Designing a minibinder against carbon monoxide dehydrogenase subunit G

The surface this binder covers is largely helical and hydrophobic, rich in phenylalanine, leucine and methionine, with several lysines and a few loop residues. It belongs to carbon monoxide dehydrogenase subunit G from Gammaproteobacteria. The binder has 93 residues and three helices. All structures and binding effects here come from computation, not experiment.

Target sequence: MQVSVSQTIAAPAETIWQAITNIDNCDQMITAIKSIEVLERPEEGVVGLKWQETREMFGKDATETMWITEAKAPSYYHTRAESHGSVYISTMAIEEQDGSCELSMSFKGEPQTFGAKILMFLMGAMVKKSMIKAIEQDLIDIKTFVEASK

Starting binder: SDDVKLNKSEVIDLIEELKHGEDDVVHFLLGLDDSDDDDDDDDEEKAPAKIILRILRQLIKILEDFVKHADDDETISEKEIWKIVMALIKDYQ

The two are predicted to dock like this:
Amino acid sequence: MQVSVSQTIAAPAETIWQAITNIDNCDQMITAIKSIEVLERPEEGVVGLKWQETREMFGKDATETMWITEAKAPSYYHTRAESHGSVYISTMAIEEQDGSCELSMSFKGEPQTFGAKILMFLMGAMVKKSMIKAIEQDLIDIKTFVEASK
Amino acid sequence: SDDVKLNKSEVIDLIEELKHGEDDVVHFLLGLDDSDDDDDDDDEEKAPAKIILRILRQLIKILEDFVKHADDDETISEKEIWKIVMALIKDYQ
Repeated sequence: MQVSVSQTIAAPAETIWQAITNIDNCDQMITAIKSIEVLERPEEGVVGLKWQETREMFGKDATETMWITEAKAPSYYHTRAESHGSVYISTMAIEEQDGSCELSMSFKGEPQTFGAKILMFLMGAMVKKSMIKAIEQDLIDIKTFVEASK
Repeated sequence: SDDVKLNKSEVIDLIEELKHGEDDVVHFLLGLDDSDDDDDDDDEEKAPAKIILRILRQLIKILEDFVKHADDDETISEKEIWKIVMALIKDYQ
């Protein structure tokens, strides 16, 4: 399963970068996040930052552990999560345009267990639709926060 | 990969994983009923989700029957389980 969503934000890339890497406080920016708990902090940069993130998913609370695996400030970072027999890789990327930036989030889920393969086969389209809606709202929340923070 | 055999304990683990998926579909359907957005999109999402739910419930029941009735050394293969999944899908079409 793979999705990609983008949003235009009227702000410098560095401003957007500071917002999307401030994981400690992203529950104040992202309306769908109920709570954040940072588990591990790198000495420098963002690679290795690890947290638990609680959201409402399919009408119930879901807590996922995720960490940043690669970053190139202020352009992109990759995250990894492992949940319910699947591996999830995401990318937050910032591309500068004339006077604004395009913030994109892509997301790829790979089933690792036989049960997860069956579930992905049956439910993949439904899950993909739900993920697109959630990511769209997250990017809108980021845009709103960044554009208002002047 | 090759045809993987599952013993009863491994089928129990599979059932538990499938039940998490079943619960996700149930809550997805409940969330659609509580939506403030009175849109035809809700109806388009309900029908596929109900089909998925029925397939999952039937698969879980078949696997539970295997666990209940099979000898302790009996196995079922991944290929056999996929054949069941495909048959359940065909029965609905």

Each round alters the best design so far. Swapped residues always belong to the binder, and the partners they touch to the target.

Round 1. What happens with His20→Trp/Asp24→Phe/Pro48→Met/Ala49→Gly? In helix 1, His20 grazes target His84, while Asp24 meets Phe58 and forms a salt bridge with Lys60. In helix 2, Pro48 has no steady partner and Ala49 brushes Met126. Result: The design ranks better, and all four swaps carry forward. Trp20 hydrogen-bonds to His84 and touches Leu119, Phe24 covers Met123 and Val127, and Met48 reaches Met126. Burying more nonpolar surface probably outweighs the lost salt bridge, though no single swap can be credited.

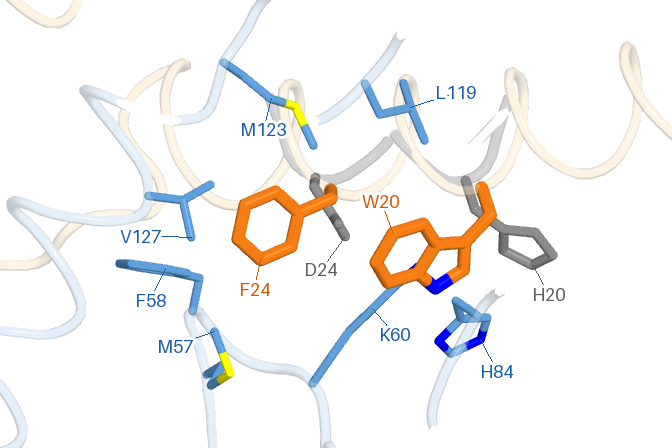
Asp24→Phe and His20→Trp near target Lys60, His84, Met123 and Val127, with old side chains gray, new ones orange and target residues blue. Only one of the repeated predictions is pictured each time, with dashes for its possible hydrogen bonds; only those that persist from model to model count as bonds in the text.

Round 2. How does Leu14→Phe/Glu17→Arg/Asp38→Glu/Leu59→Thr fare? Leu14 rests against target Phe114, Glu17 hydrogen-bonds to Thr113, Leu59 skims Ile118, and Asp38 has no lasting contact. Result: Predicted affinity is lower. Phe14 adds Gly115 and Ile118, and Arg17 bonds to the His84 backbone instead of Thr113. The new contacts may not repay the loss of that bond.

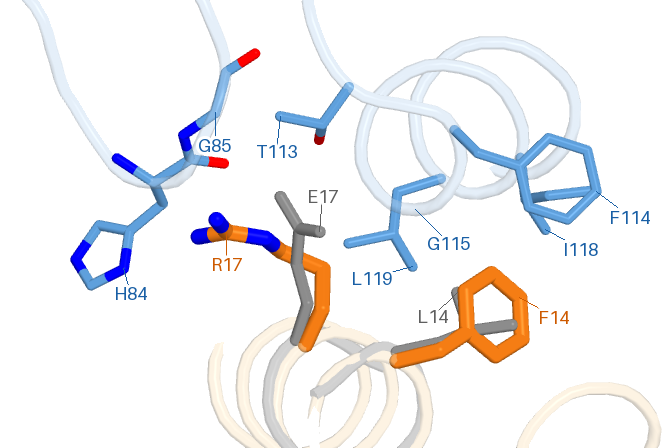
Glu17→Arg and Leu14→Phe beside target His84, Thr113 and Phe114.

Round 3. What about Glu78→Arg/Ile81→Val, at two helix 3 positions touching target Phe114? Result: The ranking is about level, and neither swap is kept. Both new residues still reach Phe114, so this spot appears forgiving, even with Arg78 near the like charge of target Lys117.

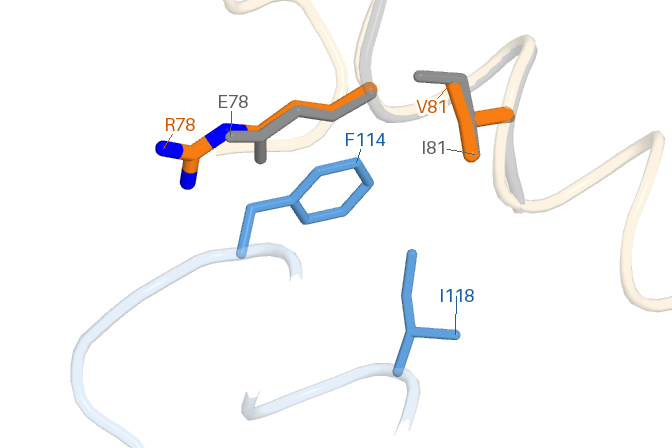
Ile81→Val and Glu78→Arg with target Phe114 and Ile118.

Round 4. What follows from Asp23→Ile/Phe28→Thr/Met48→Trp/Ile52→Met? Asp23 pairs with target Lys60. The other three touch Met126, with Phe28 also reaching Ser130, and Ile52 reaching Leu122 and Met123. Result: The calculation strongly disfavors this set. Ile23 and Trp48 lack steady partners, Thr28 retains only Met126, and Met52 only Leu122. Losing a salt bridge while thinning the hydrophobic cover is the likely cost.

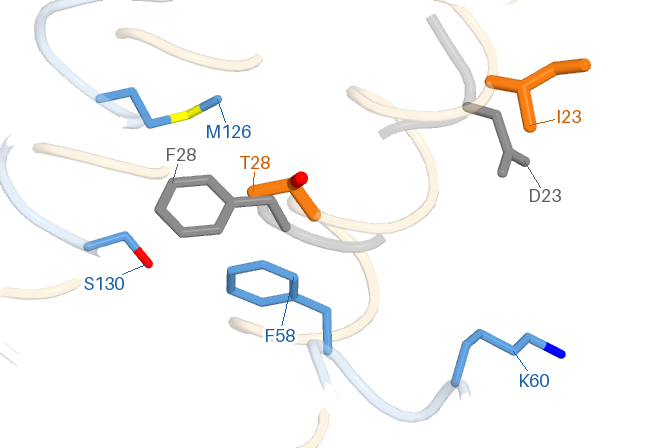
Phe28→Thr and Asp23→Ile near target Lys60, Met126 and Ser130.

Round 5. Where does Leu32→Ile/Ile81→Met land? Leu32 just reaches target Phe58, and Ile81 leans on Phe114. Result: The pair is predicted to be tolerated but is not adopted. Ile32 loses its faint contact and Met81 keeps Phe114, suggesting that position 81 accepts various nonpolar shapes.

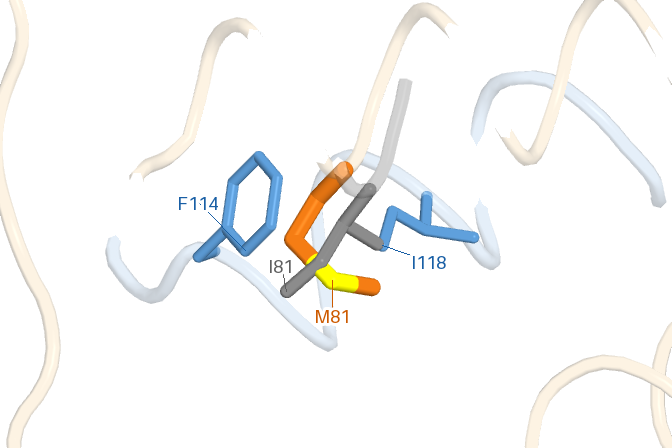
Ile81→Met beside target Phe114 and Ile118.

Round 6. What does His27→Asn/Ile55→Ser do? His27 lies against target Lys60, and Ile55 against Leu122. Result: Predicted affinity is essentially unchanged, so the best design so far stands. Asn27 still meets Lys60, while Ser55 lets go of Leu122, a contact that seems dispensable.

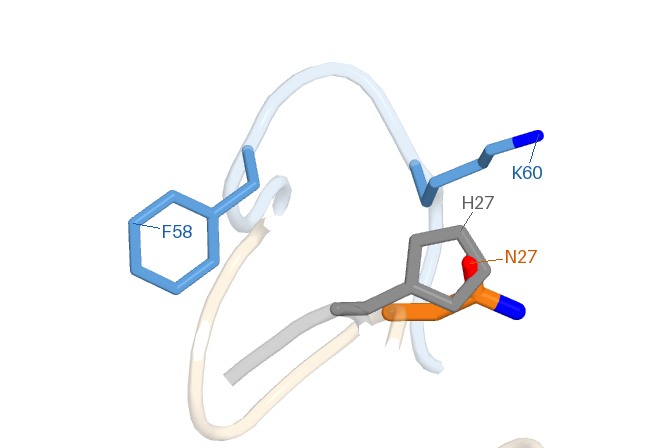
His27→Asn with target Phe58 and Lys60.

Round 7. How does Glu17→Ile/Leu32→Val/Asp40→Asn/Leu56→Arg compare? Glu17 bonds to target Thr113, Leu32 grazes Phe58, Asp40 has no steady partner, and Leu56 nestles against Leu119 and Leu122. Result: It ranks far worse. Ile17 keeps Gly115 but loses the hydrogen bond, and Arg56 sets a charge against the two leucines. Either mismatch could explain the drop.

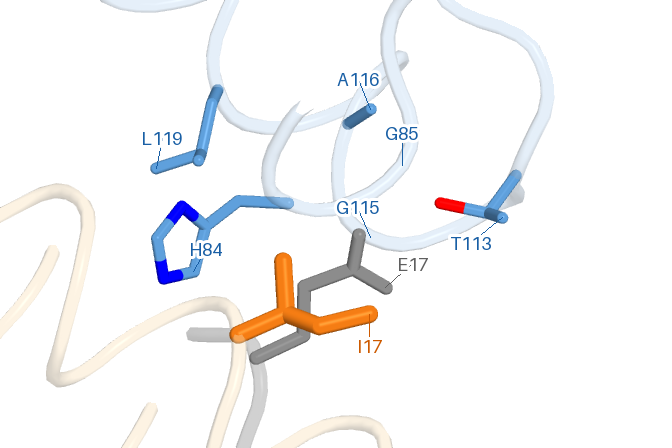
Glu17→Ile near target Thr113, Gly115 and Ala116.

Round 8. What comes of Leu29→Ile/Leu32→Ile/Ile52→Asn/Glu78→Gln? Leu29 touches target Met126, Leu32 skims Phe58, Ile52 spans Leu122, Met123 and Met126, and Glu78 meets Phe114. Result: By the score it is a near tie, and nothing is kept. Asn52 covers fewer residues but hydrogen-bonds to the Leu122 backbone, which may compensate. The other three retain their partners.

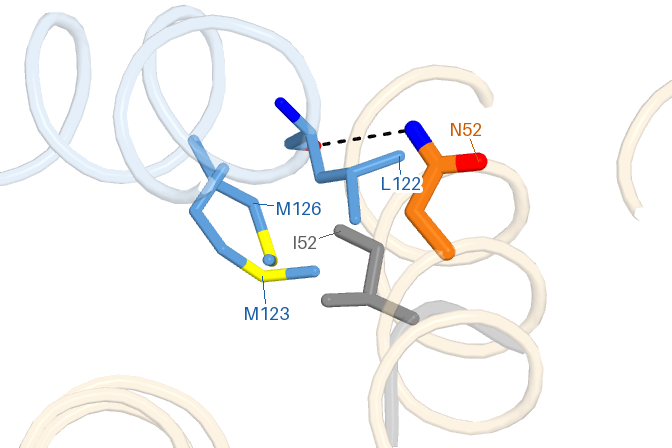
Ile52→Asn beside target Leu122, Met123 and Met126.

Round 9. What is the effect of Phe24→Trp/Glu45→Asp/Met48→Leu/Leu56→Pro? Phe24 covers target Met123 and Val127, Glu45 pairs with Lys129, Met48 meets Met126, and Leu56 touches Leu119 and Leu122. Result: The variant is inferior by the score. Asp45 preserves the salt bridge, but Trp24 shifts toward Phe58 and Lys60, and Leu48 and Pro56 make only glancing contact. The target's helical face probably loses cover, and proline may also distort binder helix 2.

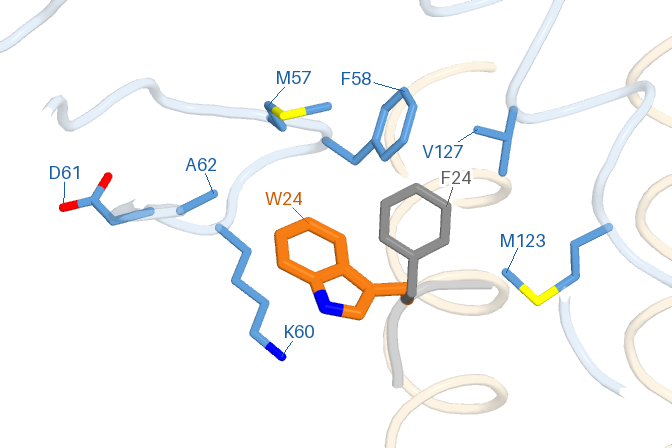
Phe24→Trp with target Phe58, Lys60, Met123 and Val127.

Round 10. How does the calculation treat Glu17→Asn/Trp20→Thr/Leu29→Phe/Asp33→Phe? Glu17 bonds to target Thr113, Trp20 engages His84 and Leu119, Leu29 meets Met126, and Asp33 meets Phe58. Result: Predicted affinity is much lower. Asn17 keeps the Thr113 bond and adds backbone bonds, and Phe29 stays on Met126. However, Thr20 loses Leu119 and the His84 hydrogen bond, and Phe33 leaves Phe58, which together may account for the fall.

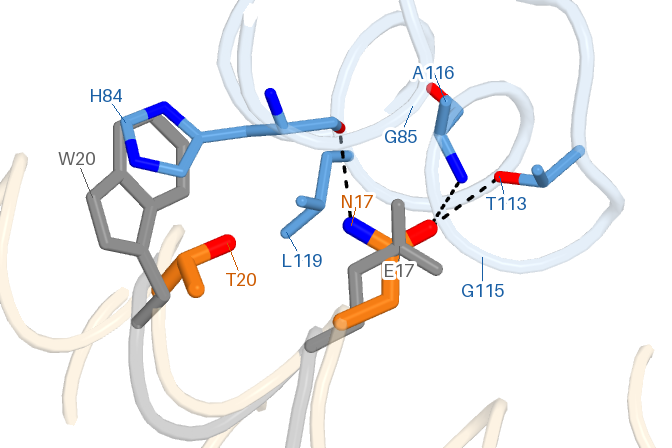
Glu17→Asn and Trp20→Thr near target His84, Thr113 and Leu119.

Round 11. What about Leu6→Met/Leu14→Tyr? Leu6, in a loop, brushes target Phe114, while Leu14 sits against it. Result: The pair ranks worse. Both new side chains touch Phe114, so the contacts do not explain the outcome. As in round 2, an aromatic ring may fit position 14 poorly.

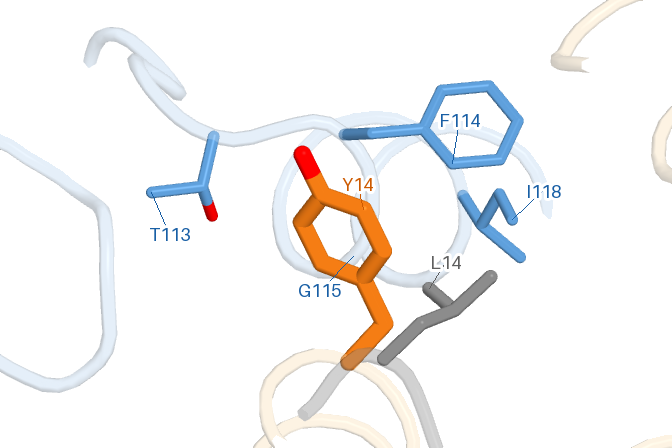
Leu14→Tyr beside target Phe114, Gly115 and Ile118.

Round 12. Where does Gly21→Leu/Leu32→Ile/Asp40→Gln/Ile55→Tyr rank? Gly21 lies just within reach of target Leu119 and Met123, Leu32 grazes Phe58, Asp40 lacks a partner, and Ile55 touches Leu122. Result: The set is predicted to be very damaging. Leu21 presses on Leu119 and Met123, but Tyr55 leaves Leu122, and binder Leu18 loses Ile118 and Leu119. Added bulk at 21 or 55 may wedge the surfaces apart.

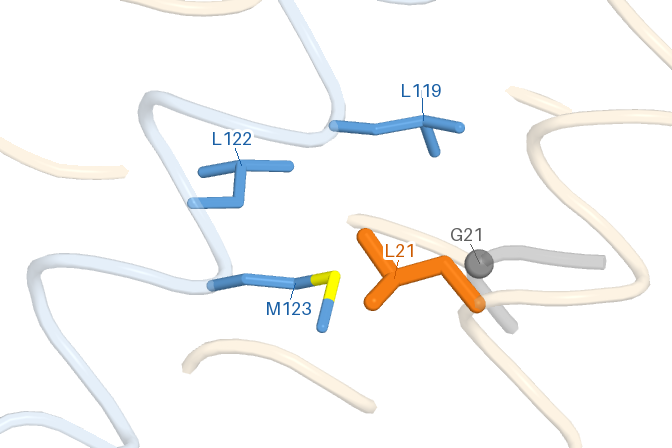
Gly21→Leu with target Leu119, Leu122 and Met123.

Round 13. What does Leu32→Val/Asp33→Ile/Asp38→Asn/Val85→Glu bring? Asp33 touches target Phe58, as Leu32 faintly does, Asp38 has no steady contact, and Val85 meets Phe121. Result: The calculation shows no clear preference, and the swaps are set aside. Glu85 moves to Leu122, and the other three lack partners. Binder Phe24 picks up Phe58, perhaps offsetting the loss there.

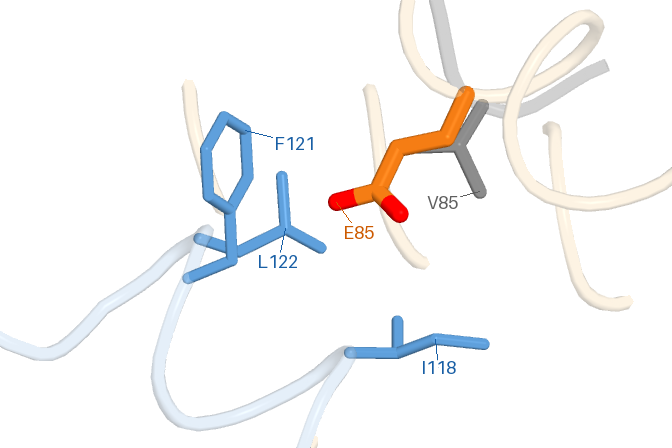
Val85→Glu near target Ile118, Phe121 and Leu122.

Round 14. How does Leu32→Thr/Met48→Ile/Ile52→Asn/Leu59→Ile turn out? Leu32 skims target Phe58 and Leu59 skims Ile118, while Met48 meets Met126 and Ile52 spans Leu122, Met123 and Met126. Result: It ranks about the same and is not carried forward. Ile48 disengages, and Asn52 again bonds to the Leu122 backbone. The contact made by Met48 therefore looks nonessential, at least in this combination.

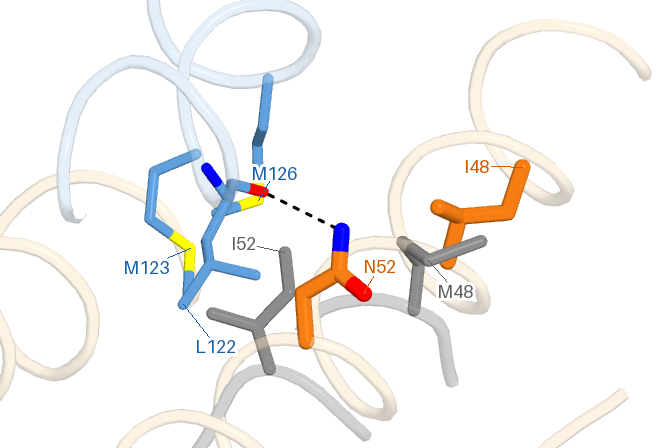
Ile52→Asn and Met48→Ile beside target Leu122, Met123 and Met126.

Round 15. What happens with His27→Asp/Met86→Phe? His27 rests on target Lys60, and Met86 on Phe121. Result: The pair is favored by the calculation and joins the best design so far. Asp27 forms a salt bridge with Lys60, and Phe86 puts an aromatic ring against Phe121. Nearby, binder Phe24 gains Phe58, and binder Val25 gains Met123 and Met126. Charge pairing and ring contact may both contribute.

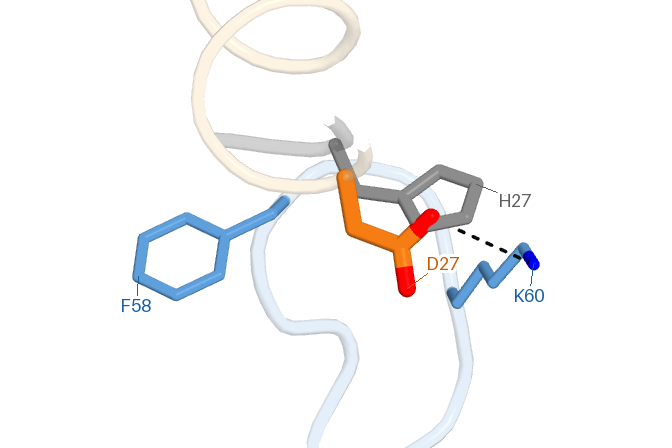
His27→Asp near target Phe58 and Lys60.

Round 16. How does Val25→Glu/Ile52→Asn fare? Both original residues touch target Met123 and Met126, and Ile52 also meets Leu122. Result: This design ranks worse. Glu25 keeps only Met123, and Asn52 only a bond to the Leu122 backbone. Since Asn52 appeared in two tolerated sets, a charge beside methionine is the likelier cause, though the surrounding design has changed.

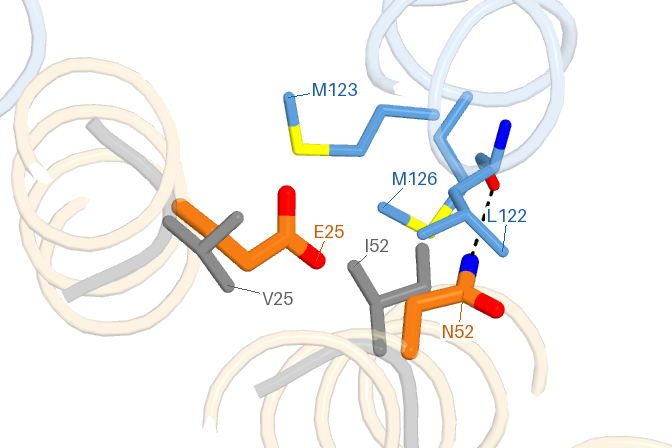
Ile52→Asn and Val25→Glu with target Leu122, Met123 and Met126.

Round 17. What follows from Glu17→Ser/Leu18→Lys/Phe28→Leu/Phe86→Arg? Glu17 bonds to target Thr113 and the Ala116 backbone, Leu18 touches Ile118 and Leu119, Phe28 spans Phe58, Met126 and Val127, and Phe86 meets Phe121. Result: Predicted affinity falls sharply. Ser17 loses both bonds, Leu28 loses Val127, and Arg86 leaves Phe121. Lys18 bonds to the Gly115 backbone but places a charge among nonpolar residues. Several penalties probably add up.

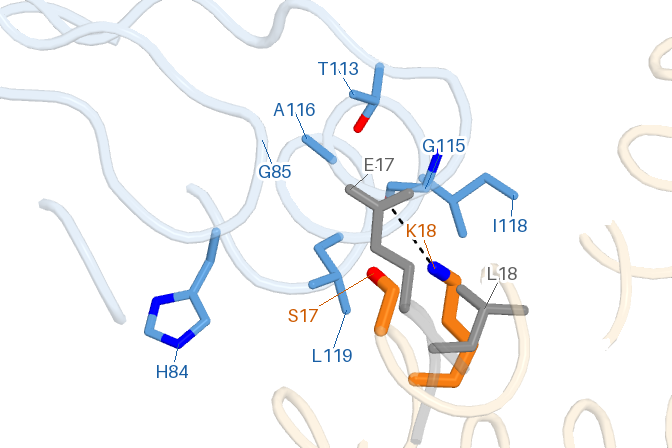
Glu17→Ser and Leu18→Lys beside target Thr113, Gly115, Ile118 and Leu119.

The overall best design combines rounds 1 and 15, carrying His20→Trp/Asp24→Phe/His27→Asp/Pro48→Met/Ala49→Gly/Met86→Phe. It ranks better than the start, and its interface is predicted with confidence.

Final binder: SDDVKLNKSEVIDLIEELKWGEDFVVDFLLGLDDSDDDDDDDDEEKAMGKIILRILRQLIKILEDFVKHADDDETISEKEIWKIVFALIKDYQ

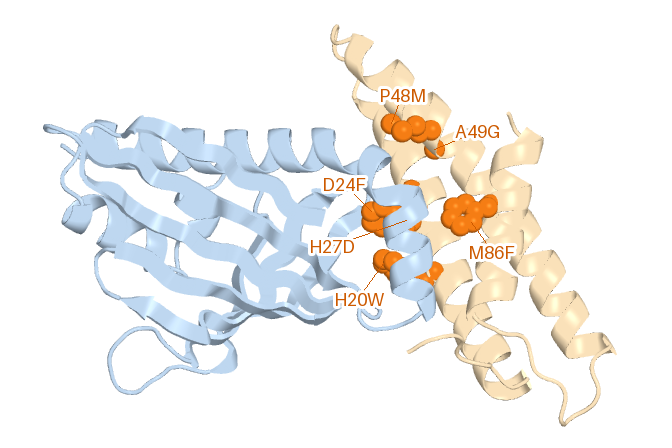
The final complex, with the target pale blue, the binder pale orange and side chains that differ from the start as orange spheres.

Against this target, the predictions favor a broad nonpolar cover over the helical face from Phe114 to Val127. The binder supplies it with aromatic rings at 20, 24, 28, 82 and 86, and aliphatic side chains at 14, 18, 25, 52 and 56. They also favor matched polar partners: binder Glu17 with target Thr113, Trp20 with target His84, and Asp27 with target Lys60. Binder positions 32, 78 and 81 appear permissive, and 52 can sometimes take asparagine.

The predictions disfavor sets that put charges at binder positions 18, 25, 56 or 86, proline at 56, or extra bulk at 14, 21 or 55, as well as sets that replace Glu17 or shrink Trp20 or Phe28. Because every round combines swaps, each of these single-position preferences remains an inference.